# Fitting a minibinder to a TonB C-terminal domain

A surface that mixes exposed hydrocarbon, charged side chains and open backbone poses an awkward problem: a binder must cover the greasy parts without stripping polar groups of water and leaving them unpaired. Here that surface belongs to a TonB C-terminal domain-containing protein from Rhodanobacteraceae, and the binder is a helical miniprotein of 73 residues. Nothing was measured in a lab, so every structure and outcome is a computed prediction.

Target sequence: MSPQQQQQFRCEQTREQIQQQLSNKVKSPSDEANLKSLRESERISCAPPLVSPPASAAAMPAKYPAQAMRQHHQGVVIVQVELAADGSVTGDSVYQSSGFLDLDRSAMEAVRGWHFDTRLGLSLRVPVRFNLAN

Starting binder: DEKEELEEVLEKALEKDEEMDEEFKNYLRQMLDYLNSSDDEEDYEEIKSLLRSIAYQYGYGPNSEIFKKFFNR

Folding the sequences together gives this model.
Amino acid sequence: MSPQQQQQFRCEQTREQIQQQLSNKVKSPSDEANLKSLRESERISCAPPLVSPPASAAAMPAKYPAQAMRQHHQGVVIVQVELAADGSVTGDSVYQSSGFLDLDRSAMEAVRGWHFDTRLGLSLRVPVRFNLAN
Amino acid sequence: DEKEELEEVLEKALEKDEEMDEEFKNYLRQMLDYLNSSDDEEDYEEIKSLLRSIAYQYGYGPNSEIFKKFFNR
Repeated sequence: MSPQQQQQFRCEQTREQIQQQLSNKVKSPSDEANLKSLRESERISCAPPLVSPPASAAAMPAKYPAQAMRQHHQGVVIVQVELAADGSVTGDSVYQSSGFLDLDRSAMEAVRGWHFDTRLGLSLRVPVRFNLAN
Repeated sequence: DEKEELEEVLEKALEKDEEMDEEFKNYLRQMLDYLNSSDDEEDYEEIKSLLRSIAYQYGYGPNSEIFKKFFNR
């Protein structure tokens, strides 16, 4: 099995375990802790491919919010995108937060204007970096 | 009203869940601060979408008691 096939198998197994847990009556703190752990495993194993920012990112870069610059907020936002067949973004969400709301929002706004290669699928993850230059 | 409902959920989560990751709590406080300064209804939908995504990152999925009404699909 290829690494991609192994990841899909793990994703399917985790989702099956979640469905089995949901079919039980959830009444105890340990049942909730188990479900929480399974959801984290699902998030990791079912994650779409991570790609580099597309060429359109250079034409439409994420704007560094002024308040974030003043407060020296830096980081990386990983945005999950859903794509139309032509590579345009039809949906977006934060897969991994920078920890700062203003950076996360700026990243999503920028990504909505980007166009992606769809050869890896119609759901992808892309990093958006916010670094303060010299 | 949707703004008040979202603010109440965020306030309750910050108040009641002592085991919540501090980075997640700080993010929720940023959301509250933003909501208190904004009257734009389109911002509420964006904040709800962000809450769903960020909560999922910290392990609060669709069956989490704290946020489950924001995970309806």

The binder's second helix lies against the target's Gly99–Phe100 loop and the helix bearing Leu101, Asp104 and Arg105. Its third helix runs from there across the strand at Val94 toward the target's Arg43, and the following loop approaches target Lys36 and Arg39. All edits are to the binder, each set made on the best design so far.

## 1. M31Y+I47V+Y56I

Following M31Y+I47V+Y56I, the target is predicted to be bound far worse than by the starting design. In helix 3, Ile56 gives up the tyrosine's hydrogen bond to target Glu42 and its packing on target Arg43, while the shorter Val47 shifts from target Leu101 to Arg105. Binder Glu46 also loses its salt bridge to that arginine. Tyr31, like the methionine, only grazes Leu101, so the damage plausibly lies along helix 3.

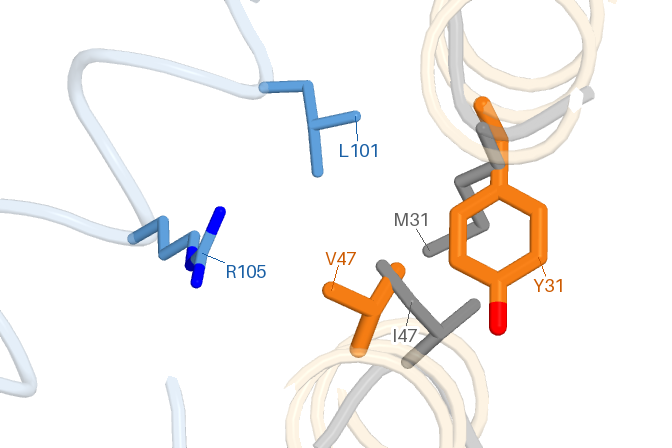
I47V and M31Y near target Leu101 and Arg105, with old side chains gray, new ones orange and target residues blue. Here and below, any dashes link polar atoms that lie close in one sampled model; some don't hold up in repeat predictions, and the text doesn't count them.

## 2. Y27I+Y34F+G61Y

Computationally, the binder carrying Y27I+Y34F+G61Y binds favorably compared with the starting design, and it is carried forward. Ile27 keeps only target Gly99, giving up wider packing and a hydrogen bond to Asp104. Phe34 still lies on target Arg105, without the hydroxyl's bond. In return, loop residue Tyr61 packs on target Arg39, and binder Ser53 bonds to the backbone of target Val94. These gains may outweigh the losses, though no edit is isolated.

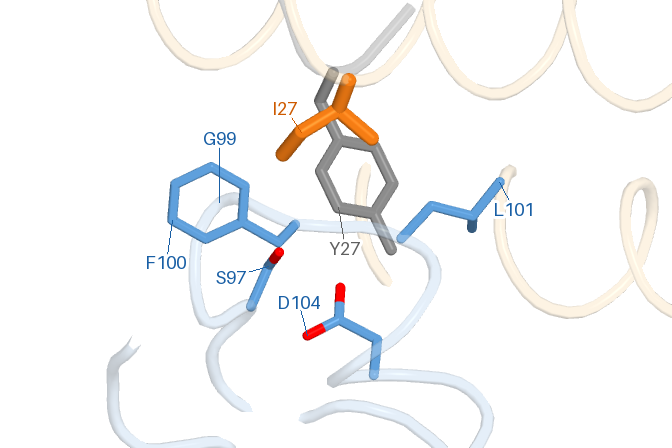
Y27I beside target Gly99, Phe100, Leu101 and Asp104.

## 3. F34Y+Y56E+Y61W

As a result of F34Y+Y56E+Y61W, predicted affinity holds, and the best design so far is unchanged. Tyr34 recovers its hydrogen bond to target Arg105, and binder Asp43 regains a salt bridge there. However, Glu56 scarcely reaches target Arg43, and Trp61 leaves target Arg39. Gains and losses may simply cancel.

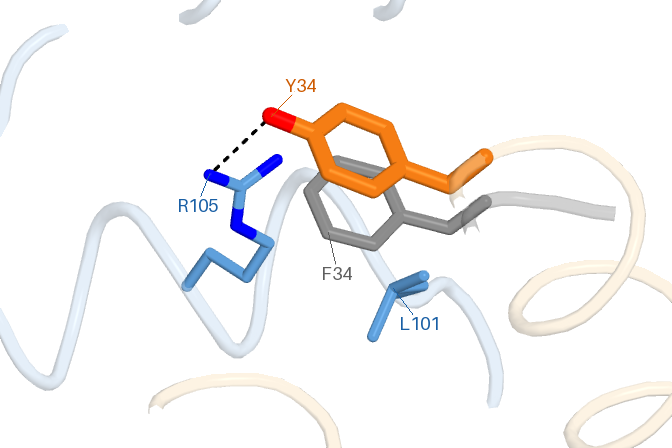
F34Y beside target Leu101 and Arg105.

## 4. E46D+I54V+Y61L+N63S

Following E46D+I54V+Y61L+N63S, the target is expected to be bound worse than by the best design so far. Asp46 keeps the salt bridge to target Arg105, but the shorter side chain no longer packs against it and sits near the like charge of target Glu109, a plausible cost. Val54 and Leu61 preserve their predecessors' contacts, and Ser63 loses only marginal ones.

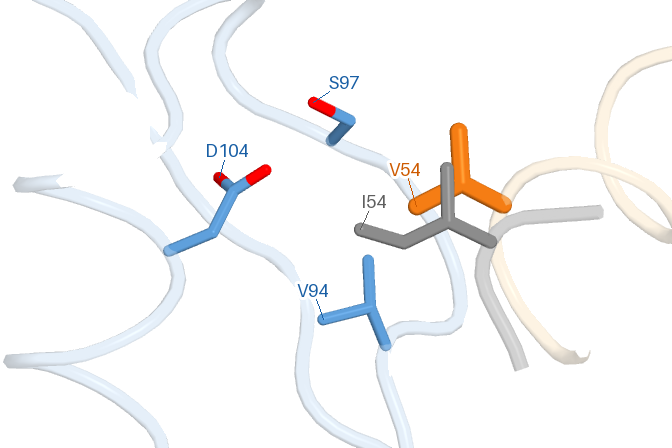
I54V beside target Val94, Ser97 and Asp104.

## 5. I27T+Q30F+M31Y

In the model, the binder carrying I27T+Q30F+M31Y binds very unfavorably compared with the best design so far. No reliable pose emerges, so I can only reason from what is removed. Binder Gln30 hydrogen-bonds to the backbone of target Gly99 and Leu101, which phenylalanine cannot do, and its two helix 2 neighbors also packed on those residues.

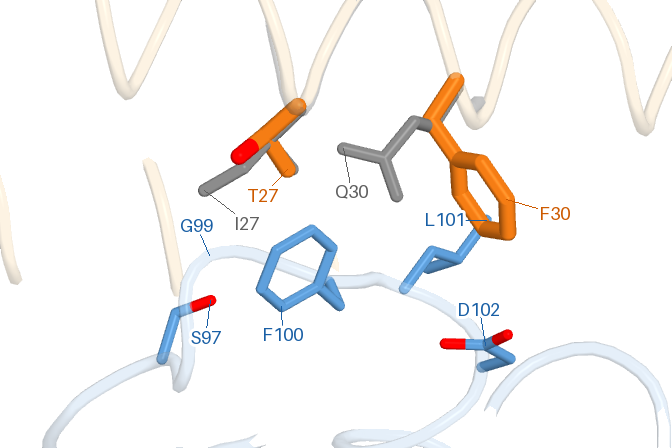
Q30F and I27T overlaid on the earlier design's pose, near target Gly99, Phe100 and Leu101.

## 6. I27Y+S38T+P62Y+F67I

As a result of I27Y+S38T+P62Y+F67I, predicted affinity increases, and this mutant becomes the best design so far. The restored Tyr27 spreads over target Gly99, Leu101 and Asp104 and hydrogen-bonds to the aspartate. Tyr62 packs on target Arg39, which the proline did not reach, and aromatic rings generally stack well on arginine. Thr38 and Ile67 make no lasting target contact, so the tyrosines are the likeliest contributors.

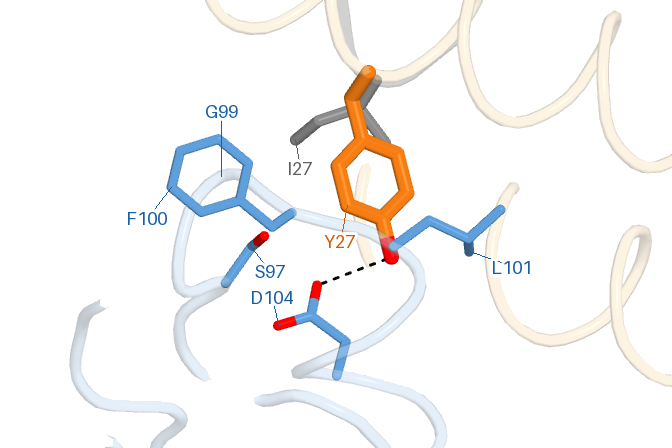
I27Y beside target Gly99, Leu101 and Asp104.

## 7. M31S+Q57E+I66L

Following M31S+Q57E+I66L, the target is predicted to be bound much worse than by the best design so far. Glu57 retains target Gln96 and the backbone bond to Ser97 but stops packing on target Arg43, despite the opposite charge. Binder Asn63 also leaves target Lys36. Position 31 stays marginal and 66 is off the interface, so the contacts only partly explain so large a drop.

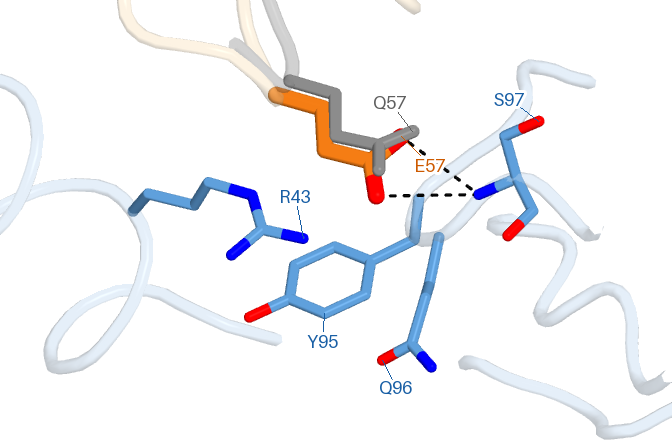
Q57E beside target Arg43, Gln96 and Ser97.

## 8. Q30E+E46A+Y56M

Computationally, the binder carrying Q30E+E46A+Y56M binds far less favorably than the best design so far. Glu30 keeps the bond to target Leu101's backbone but loses the one to Gly99, as might be expected when the amide's donor group is removed. Ala46 abandons target Arg105, and binder Asp43's salt bridge goes too. Position 56 has little contact before or after, which points to the other two edits.

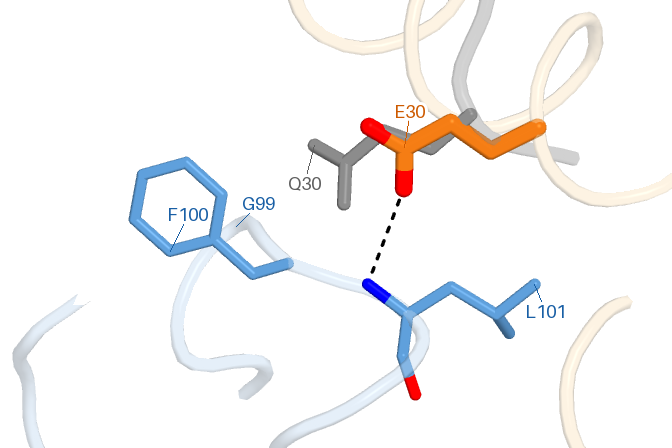
Q30E beside target Gly99, Phe100 and Leu101.

## 9. E15A+M20F+I54V

As a result of E15A+M20F+I54V, modelled affinity increases, and all three edits are kept. Val54 settles on target Ser97, which the isoleucine had been only brushing. Ala15 and Phe20 lie away from the target and could act through the binder's own fold. Since I54V also appeared in the less favorable mutant 4, the contacts leave the source of the gain uncertain.

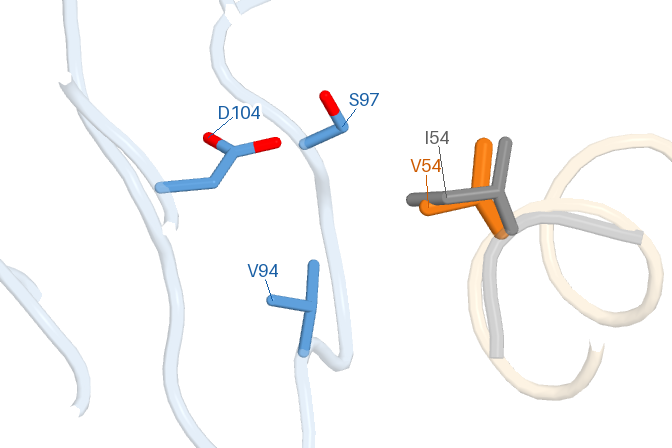
I54V with target Val94, Ser97 and Asp104.

## 10. Y27S+F34D+Y62L

Following Y27S+F34D+Y62L, the target is expected to be bound far worse than by the best design so far. The complex has no dependable pose. Three rings go at once: Tyr27 from the target's Gly99–Asp104 stretch, Phe34 from target Leu101 and Arg105, and Tyr62 from target Arg39. Serine and aspartate are probably too small and polar to replace that cover.

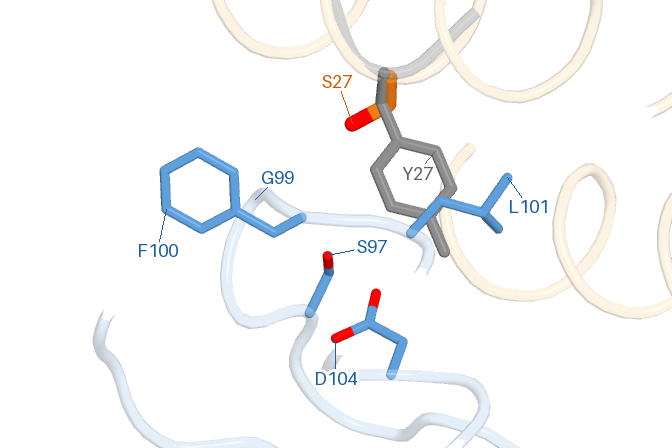
Y27S overlaid on the earlier design's pose, near target Gly99, Phe100, Leu101 and Asp104.

## 11. L50W+Y62W+N63I

In the model, the binder carrying L50W+Y62W+N63I compares very poorly with the best design so far. Leu50 fitted against target Val94 and Met108, whereas the bulky Trp50 lies on Leu101 and Arg105, and binder Val54 comes off target Ser97. Trp62 and Ile63 lose target Arg39 and Lys36, although binder Tyr61 takes over the arginine. The indole may be unseating helix 3.

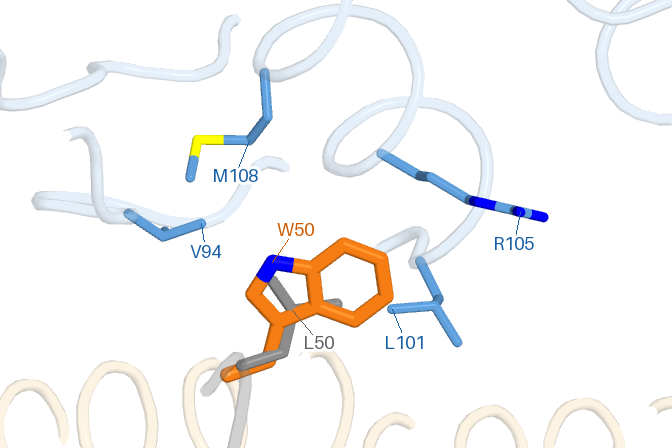
L50W among target Val94, Leu101, Arg105 and Met108.

## 12. E23N+M31S+S37K

As a result of E23N+M31S+S37K, predicted affinity decreases. Of these helix 2 positions, only 31 meets the target, and only faintly, at Leu101. Binder Val54 loses target Ser97, but direct contacts explain little. Serine favors helices less than methionine does, so the effect may be on the binder's own structure.

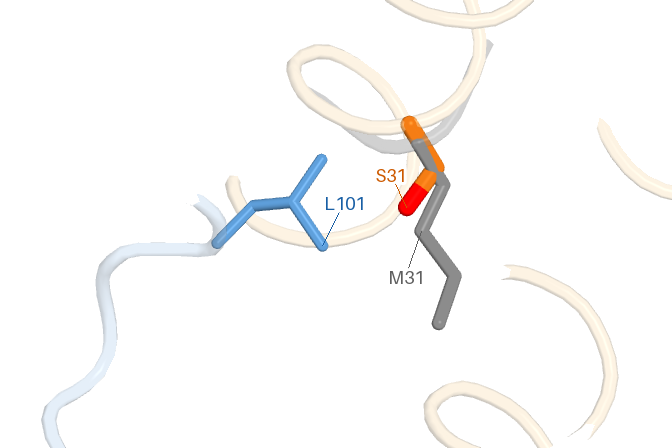
M31S beside target Leu101.

## 13. F34W+Y56W+N63D

Following F34W+Y56W+N63D, the target is predicted to be bound worse than by the best design so far. The edited residues keep their partners, and Trp56 even adds target Glu42. Yet binder Asp43 and Glu46 both lose their salt bridges to target Arg105, with Glu46 turning toward Arg112. Perhaps the larger Trp34, lying on Arg105, disturbs that arrangement.

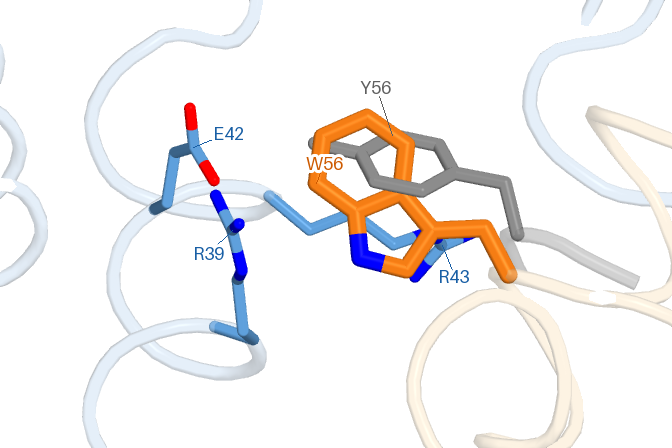
Y56W beside target Arg39, Glu42 and Arg43.

## 14. Q30L+F34L+L50T

Computationally, the binder carrying Q30L+F34L+L50T binds far less favorably than the best design so far. Its placement is too uncertain to read contacts from. Leu30 cannot make the glutamine's backbone hydrogen bonds, Leu34 offers target Arg105 no ring, and Thr50 brings less hydrocarbon to target Val94 and Met108. Any of these could matter.

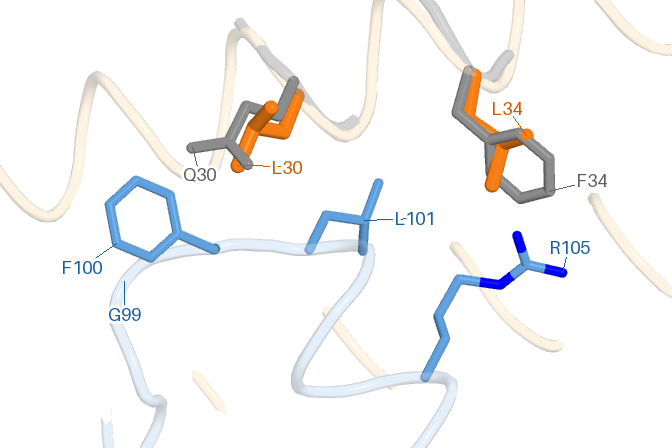
Q30L and F34L overlaid on the earlier design's pose, near target Gly99, Leu101 and Arg105.

## 15. M31I+F34H+Q57D+N63D

As a result of M31I+F34H+Q57D+N63D, predicted affinity decreases sharply. The new contacts look attractive: Asp57 and Asp63 form salt bridges with target Arg43 and Lys36, His34 hydrogen-bonds to target Arg105, and Ile31 packs on target Leu101. But binder residues 34 and 46 stop packing on Arg105, and 57 on Arg43. Exposed ion pairs compete with water and may be poor payment for lost packing.

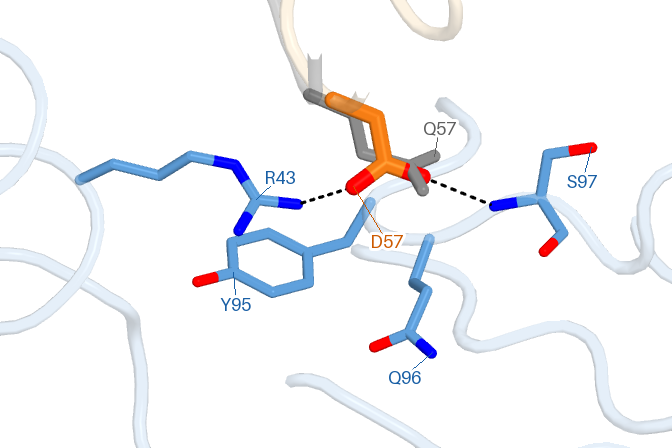
Q57D beside target Arg43, Gln96 and Ser97.

## 16. Y27F+F34Y+S53L+Y56F

Following Y27F+F34Y+S53L+Y56F, the target is expected to be bound much worse than by the best design so far. No trustworthy pose is found. Phe27 cannot hydrogen-bond to target Asp104, but neither could Ile27 in the improved mutant 2, and Tyr34 was tolerated earlier. Leu53 may crowd target Val94 where a small serine sat, though neither it nor Phe56 is tested alone.

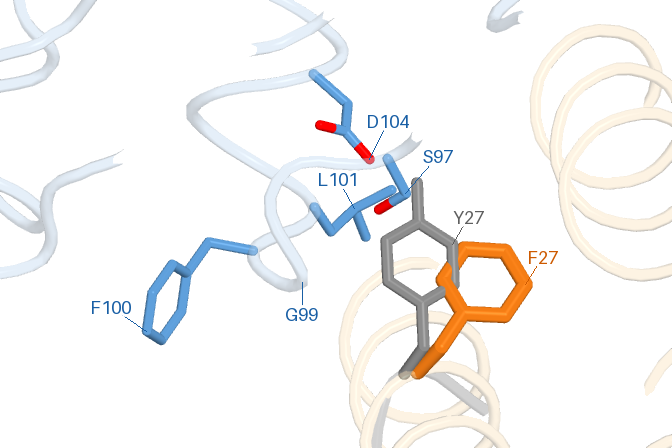
Y27F overlaid on the earlier design's pose, near target Gly99, Phe100, Leu101 and Asp104.

## 17. D43N+L50M+Q57D

In the model, the binder carrying D43N+L50M+Q57D binds unfavorably compared with the best design so far. Asn43 reduces a salt bridge with target Arg105 to a neutral hydrogen bond. Met50 spreads along the target helix from Leu101 to Met108 but leaves Val94, and Asp57 again pairs with target Arg43. The added contacts apparently fail to make up for what is surrendered.

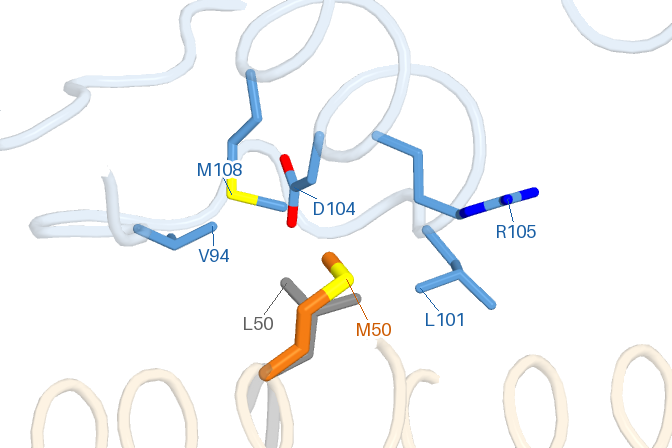
L50M among target Val94, Leu101, Asp104, Arg105 and Met108.

## 18. E46M+L50E+V54E+Q57N

As a result of E46M+L50E+V54E+Q57N, predicted affinity falls steeply. With the binding face of helix 3 rewritten, no credible pose remains. Met46 cannot form a salt bridge with target Arg105, and Asn57 has less reach than glutamine. Glu50 and Glu54 would bring charge to the patch around target Val94, near Asp104, where burying it is probably costly.

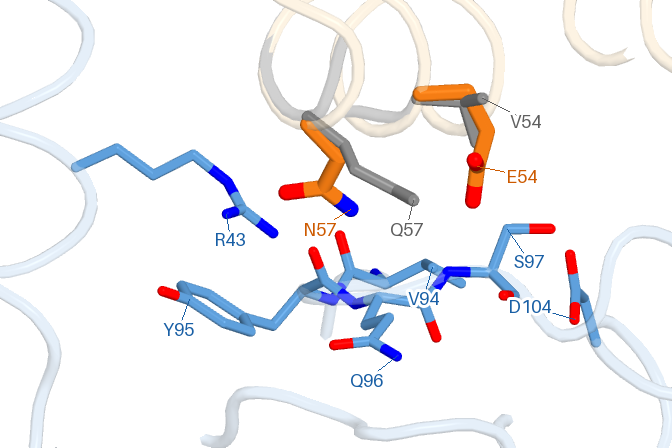
Q57N and V54E overlaid on the earlier design's pose, near target Arg43, Val94, Ser97 and Asp104.

## The final design and what the target wants

The best design overall is mutant 9, predicted to bind far better than the start, with a confidently modelled interface. It carries E15A+M20F+Y34F+S38T+I54V+G61Y+P62Y+F67I, with position 27 back to tyrosine.

Final binder: DEKEELEEVLEKALAKDEEFDEEFKNYLRQMLDFLNSTDDEEDYEEIKSLLRSVAYQYGYYYNSEIIKKFFNR

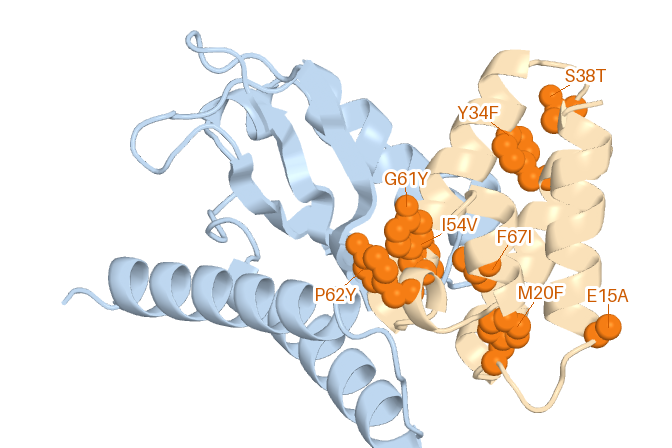
The whole final complex, with the target pale blue, the binder pale orange and side chains that differ from the start as orange spheres.

On binder helix 2, the predictions favor Tyr27 covering the target's Gly99–Leu101 turn and bonding to Asp104, although isoleucine is tolerated. They also favor Gln30 for its backbone hydrogen bonds, and phenylalanine or tyrosine at 34 against target Leu101 and Arg105. Met31 has little contact, yet every mutant replacing it fares worse.

On helix 3, they favor acidic Asp43 and Glu46 around target Arg105, leucine at 50 on target Val94 and Met108, a small Ser53, and valine or isoleucine at 54. Tyr56 and neutral Gln57 pack on target Arg43, with the glutamine also bonding to the backbone of target Ser97. In the following loop, a tyrosine on target Arg39 appears in two improving steps, and Asn63 rests on target Lys36.

The predictions discourage losing the amide at binder position 30, bulk or charge at 50, several rings removed together, and acids at 57 or 63 merely because a basic residue is near. Since the edits came in groups, these preferences are inferences, but together they suggest that this target rewards close packing along its arginines and well-placed backbone hydrogen bonds more than additional salt bridges.